Reshaping a minibinder against HpaR

The site on HpaR, the homoprotocatechuate degradation operon regulator of Gammaproteobacteria, poses a mixed chemical problem. Nonpolar patches on its strands and helices lie beside many acidic side chains and a few arginines, so a binder must cover greasy surface without stranding charges. Here a 63-residue, three-helix minibinder is changed one substitution at a time. All structures and effects on binding come from computation, not experiment.

Target sequence: MEANQIEKLSEATERPQPPATRRALPMALLQARESVMSRFRPVLHEHGITEQQWRVMRVLSENDVLTAMAISEQANIFASSLSRILKTLEKHGLVVRLKSVDDARLTLIRLTEEGHDIIDQIAPESLSIYAKLEEELGGGERIELLISMLNELTELHHK

Starting design: MDREETDRLFLEVYRAYERWRRSNGGKDPAERAAFERALARFKEYKSSSPEGRARKAQLRYLF

Backbone model:
């Protein structure tokens, strides 16, 4: 079947439908997230950091000290996986963890200076990627508007 | 930031945390307050240097 015939058939069967944004919003958010993250993954690869390791380092950079339980919660990583990730990060000198003798869930974790240094190296690369994204989307005001609308969306359901 | 001082202050946080968690099932207000003070000192030390201030400012550019 030729492409023209497929296109004509599609047009002939079209019906009135709700606006695409109403039906596509969850998928659009998923696809947009993936498109944005695909720009940052090479930066993580360059520094030898997995996405899960990065999520752990990110929550620690924002909070200074966290229990393992708080990291599992905030980074959305199952406790069993987190234990392995923290062991690897500690082995590489990126975190310090002080284990509770009584309860591993109460282990305290922080970034080392070396862990902070990796974030410091990534920050300008991250800013460069955002600058390119801003240009592609038509300006910094559009990125800020997009973020504002996403934050509003996140808060709407609780009412 | 001085690595030795950072490690010392973090160890103080850990020791205060362990004392608090062991005290009467984590219910001793004085031990809770001691932990909060140790944590506050650590956070203040981390944020007070030019380096710490720059790192706090750059958080908005991370992903």

1. L62V shortens a leucine in the binder's C-terminal tail that rests against the target's W54, R58, I119 and A123. In silico, the substitution should lower affinity, so the starting design remains the running best. The variant has no reliable pose; valine may be too short to span these residues.

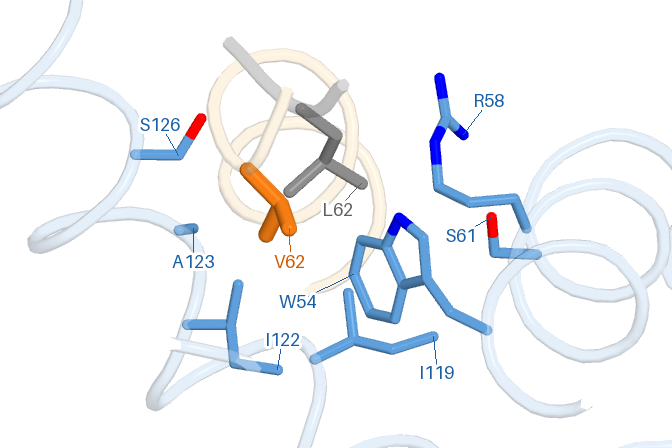
L62V overlaid on the earlier pose near target W54, R58 and I119, with the old side chain gray, the new one orange and target residues blue. These views use one predicted model apiece and draw its polar contacts as dashes; the text goes by what most predictions agree on, which may be fewer bonds.

2. D7L replaces an aspartate on the binder's first helix that forms a salt bridge with the target's R110. The substitution appears to impair predicted binding and is dropped. No dependable pose emerges, plausibly because leucine cannot balance the arginine's charge.

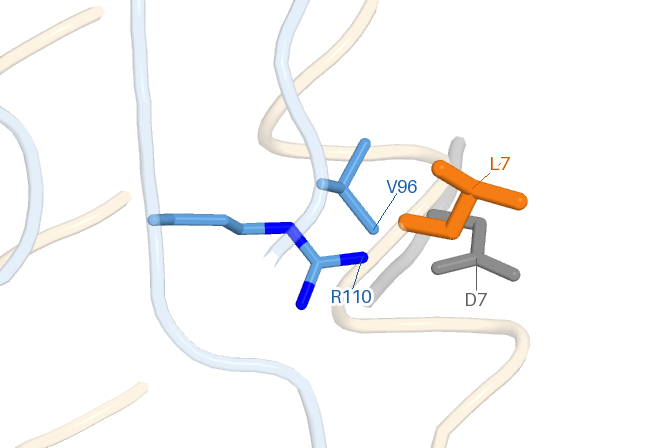
D7L overlaid on the earlier pose, with target V96 and R110.

3. M1L changes the binder's first residue, which only grazes the target's E113. Owing to this substitution, the modelled complex strengthens greatly, and the variant becomes the running best. L1 makes no steady contact, while the binder's Y14 trades a hydrogen bond to the backbone of target K99 for one to that of L106. These small shifts do not explain so large a gain.

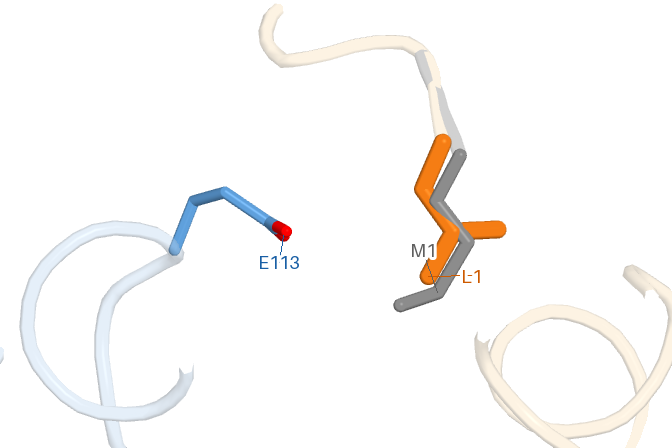
M1L beside target E113.

4. F63P alters the binder's last residue, whose ring lies among the target's M37, F40, L44, W54 and S126 while its backbone hydrogen-bonds to W54 and R58. In silico, affinity should fall sharply, and F63 stays. The model finds no convincing placement. Proline probably leaves the pocket underfilled and restricts the backbone.

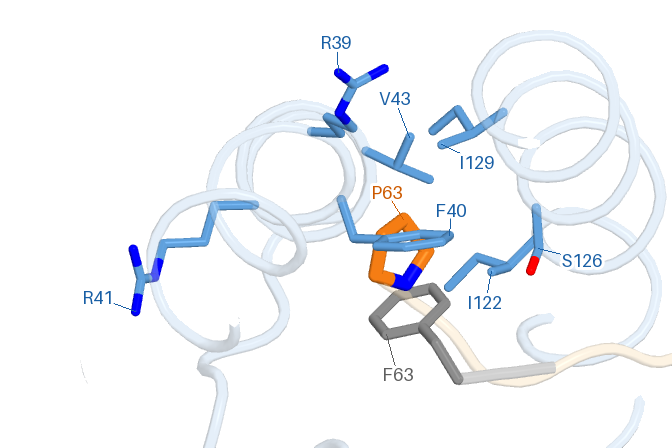
F63P overlaid on the earlier pose, near target F40, I122 and S126.

5. F63L puts leucine in place of the same ring, in the pocket lined by target M37, F40, L44 and W54. The substitution appears to impair predicted binding severely and is discarded. Again the pose is uncertain. Leucine is nonpolar and keeps an ordinary backbone, so the pocket seems to need phenylalanine's size or flat aromatic face.

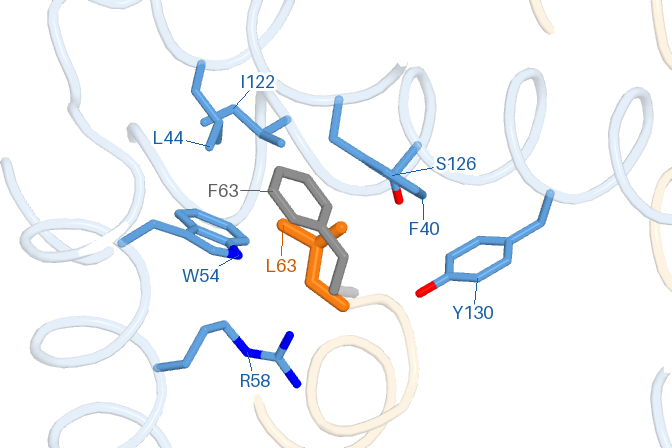
F63L among target F40, L44, W54 and I122.

6. V13I adds one carbon to a valine on the binder's first helix that just brushes the target's L108. With this change, the computed complex weakens greatly, so V13 is kept. No trustworthy pose results. Crowding is possible, but such a faint original contact does not account for the loss.

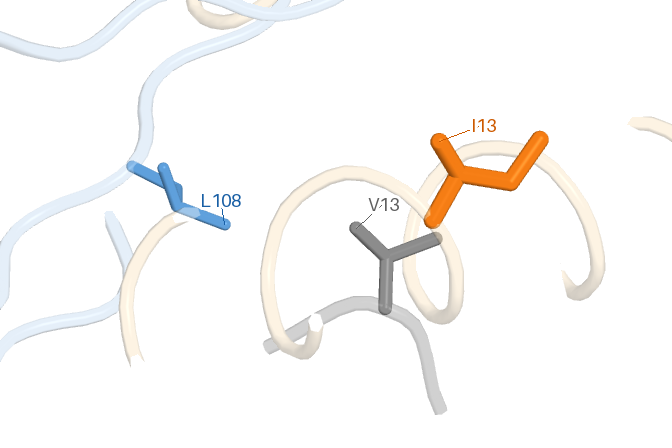
V13I overlaid on the earlier pose, beside target L108.

7. L62I moves the branch point of the tail leucine that contacts target W54, R58, I119 and A123. In silico, this should leave affinity about the same, and the running best retains L62. Isoleucine touches the same four residues, though its backbone hydrogen bond goes to target R58 instead of Y130. Set beside valine, it suggests that side-chain size matters more here than branching.

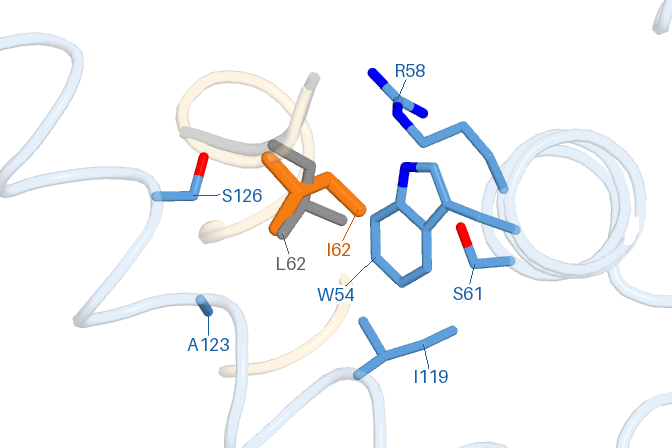
L62I among target W54, R58, I119 and A123.

8. Y61F removes the hydroxyl from a tyrosine on the binder's third helix, which leans on the target's L127 and makes a backbone hydrogen bond to S126. Predicted binding appears much poorer, and the substitution is rejected. The variant lacks a credible pose. Phenylalanine could in principle make both contacts, so they leave the result unexplained.

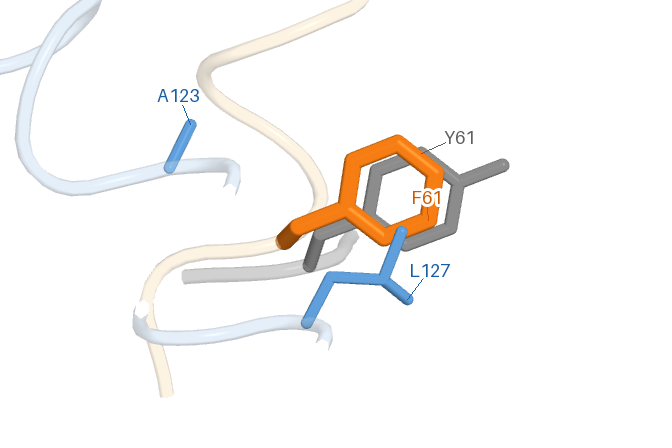
Y61F overlaid on the earlier pose, with target A123 and L127.

9. R55K swaps an arginine on the binder's third helix that forms salt bridges with the target's E113, D117 and D120 and lies against H116. Owing to the swap, the modelled complex weakens considerably, and R55 remains. No firm pose is found. Lysine keeps the charge, but probably cannot engage several carboxylates as arginine's broad guanidinium group does.

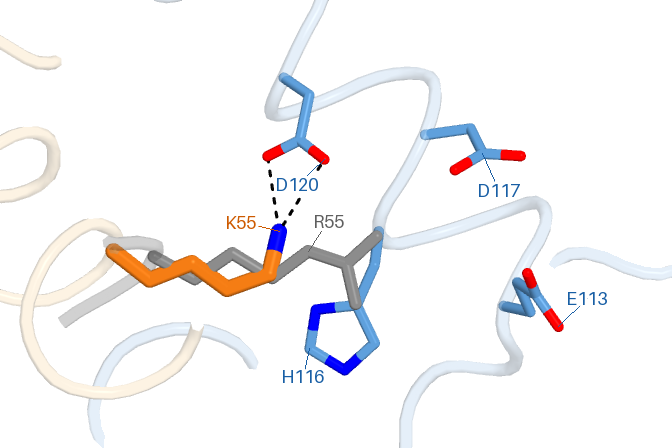
R55K facing target E113, H116, D117 and D120.

10. K46F replaces a lysine on the binder's second helix that hydrogen-bonds to the target's H116. In silico, affinity should drop steeply, so the lysine stays. The variant cannot be placed with confidence. A rigid ring with no hydrogen-bond donor is likely a poor match for this polar spot.

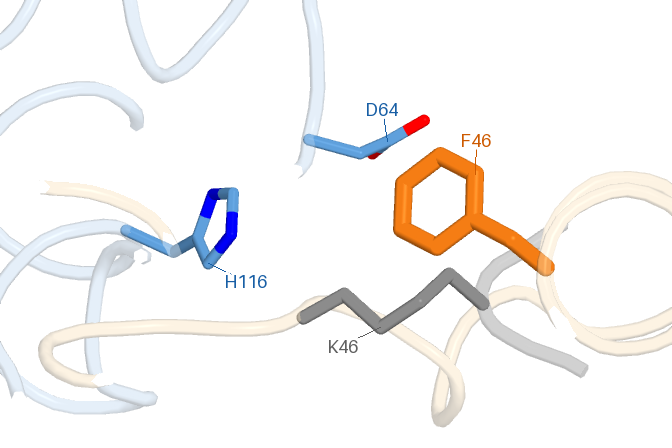
K46F overlaid on the earlier pose, with target D64 and H116.

11. L59E puts a charge on the binder's third helix, where leucine sits against the target's S61 and E62. The substitution appears to improve predicted binding and joins M1L in the running best. E59 forms a salt bridge with target R58, although it also approaches the like-charged E62. Meanwhile the binder's E51 is no longer close to target E113, D117 and D120, and its L1 settles against E113. The new ion pair and reduced repulsion may both contribute.

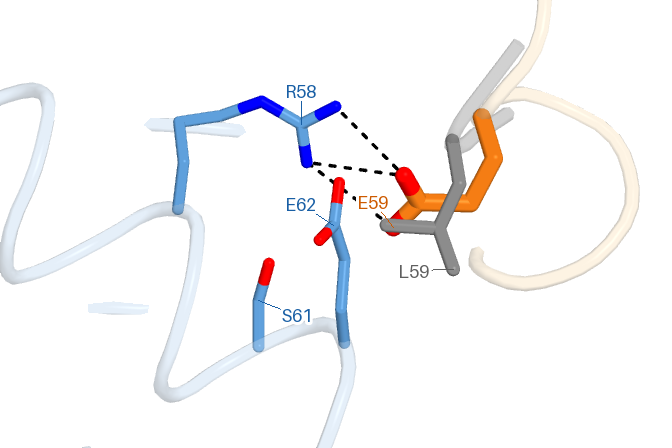
L59E near target R58, S61 and E62.

12. F63P is tried again, now alongside E59, replacing the ring that contacts target M37, F40, L44, W54 and S126. The computed complex weakens greatly as a result, and F63 is retained. With no reliable pose once more, the gain at position 59 seems unable to offset the loss of the ring.

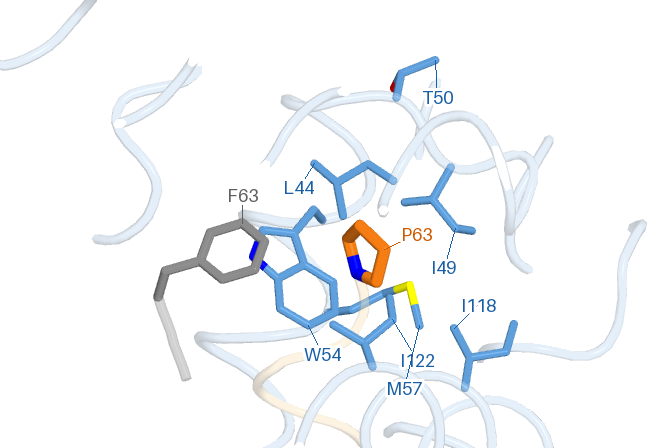
F63P overlaid on the earlier pose, near target L44, W54 and I122.

13. Y14F trims a tyrosine on the binder's first helix that covers the target's L98, K99 and L108 and hydrogen-bonds to the backbone of S100 and L106. In silico, the substitution should raise affinity, and it enters the running best. F14 keeps the packing and extends it to target S100, which also gains a hydrogen bond from the binder's E18. The hydroxyl may have cost more to bury than its bonds repaid.

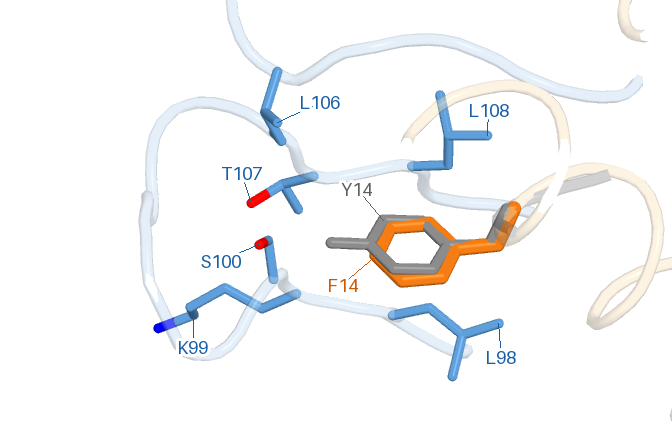
Y14F against target L98, K99, S100 and L108.

14. R3K changes an arginine near the start of the binder's first helix that pairs with the target's E114. It appears to have little effect on predicted binding, so the running best keeps R3. K3 has no lasting contact with the target, which suggests that this peripheral salt bridge contributes little.

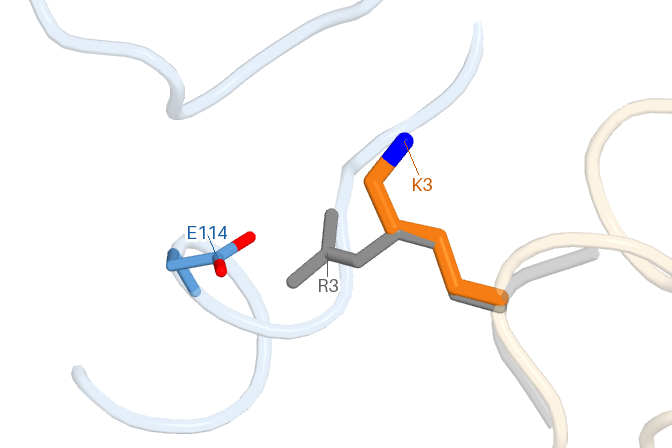
R3K beside target E114.

15. Y17L replaces a ring on the binder's first helix that touches the target's L106 and L108. After this substitution, the modelled complex holds about as well as before, and Y17 stays. L17 reaches only L106, but the binder's V13 now contacts target L108, perhaps compensating amid several other small rearrangements.

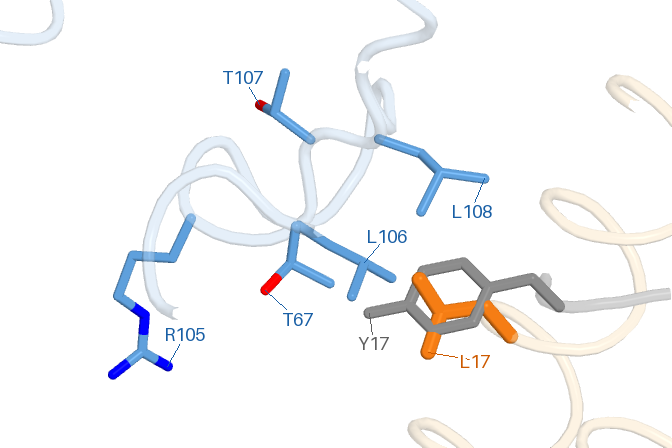
Y17L near target T67, L106 and L108.

16. F14S removes the binder ring that lies over target L98, K99, S100 and L108. In silico, affinity should decrease, and the substitution is set aside. Serine touches only L98, and the binder's E18 stops packing on target S100 and nears the like-charged D102. Lost nonpolar coverage is the likely cost.

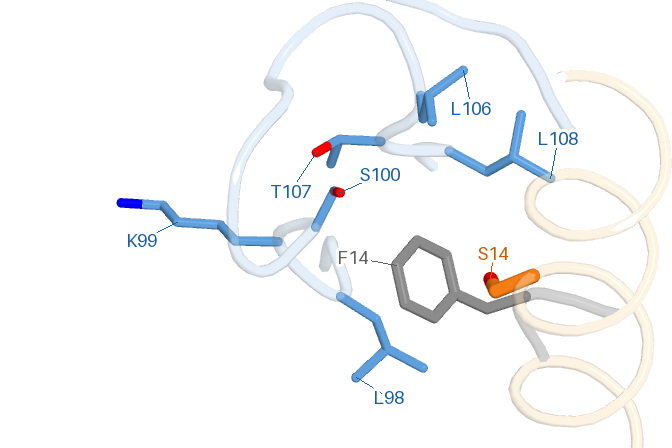
F14S with target L98, K99, S100 and L108.

17. F14I offers a branched aliphatic side chain in place of that same ring over target L98, K99, S100 and L108. Predicted binding appears to suffer badly, so F14 remains. No dependable pose is obtained. Since even serine fares better, lost bulk cannot be the whole reason; isoleucine's branching may fit poorly where a flat ring lies easily.

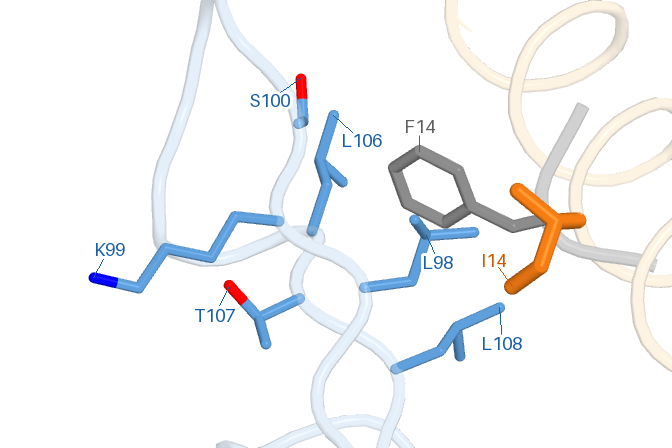
F14I with target L98, K99, S100 and L108.

The best design overall carries M1L, L59E and Y14F. It has a confidently modelled interface and is predicted to bind far better than the starting design.

Final design: LDREETDRLFLEVFRAYERWRRSNGGKDPAERAAFERALARFKEYKSSSPEGRARKAQERYLF

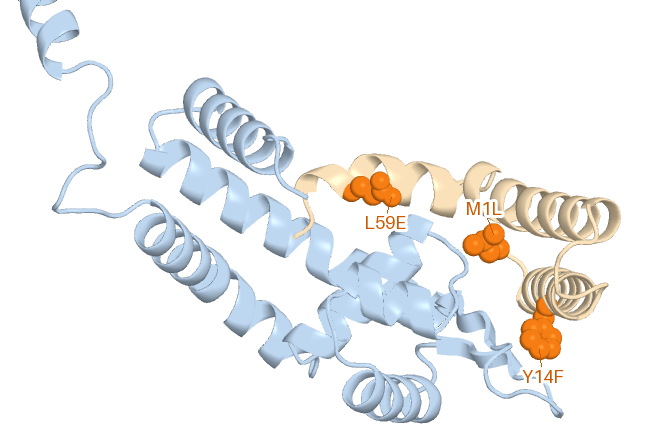
The final complex, with the target pale blue, the binder pale orange and side chains that differ from the start as orange spheres.

The predictions favor a binder that covers two nonpolar regions of HpaR. In the helical pocket, they favor phenylalanine at binder position 63, with leucine or isoleucine at 62 and tyrosine at 61. On the strands, they favor phenylalanine at 14, next to the binder's F10, which makes broad contact but was never varied. Around these regions, the preferred binder residues are arginine at 55 for the target's acidic cluster, aspartate at 7 for its R110 and lysine at 46 for its H116.

Glutamate at binder position 59 is also favored, though its salt bridge does not persist in the final model, as is leucine at 1, for unclear reasons. Positions 3 and 17 tolerate the one alternative tried at each. The predictions argue against shrinking the side chains at 62 and 63, giving up the ring at 14, or making 7 or 46 nonpolar. They also warn against assuming that a conservative change is safe: V13I, R55K and Y61F each carry a large computed penalty.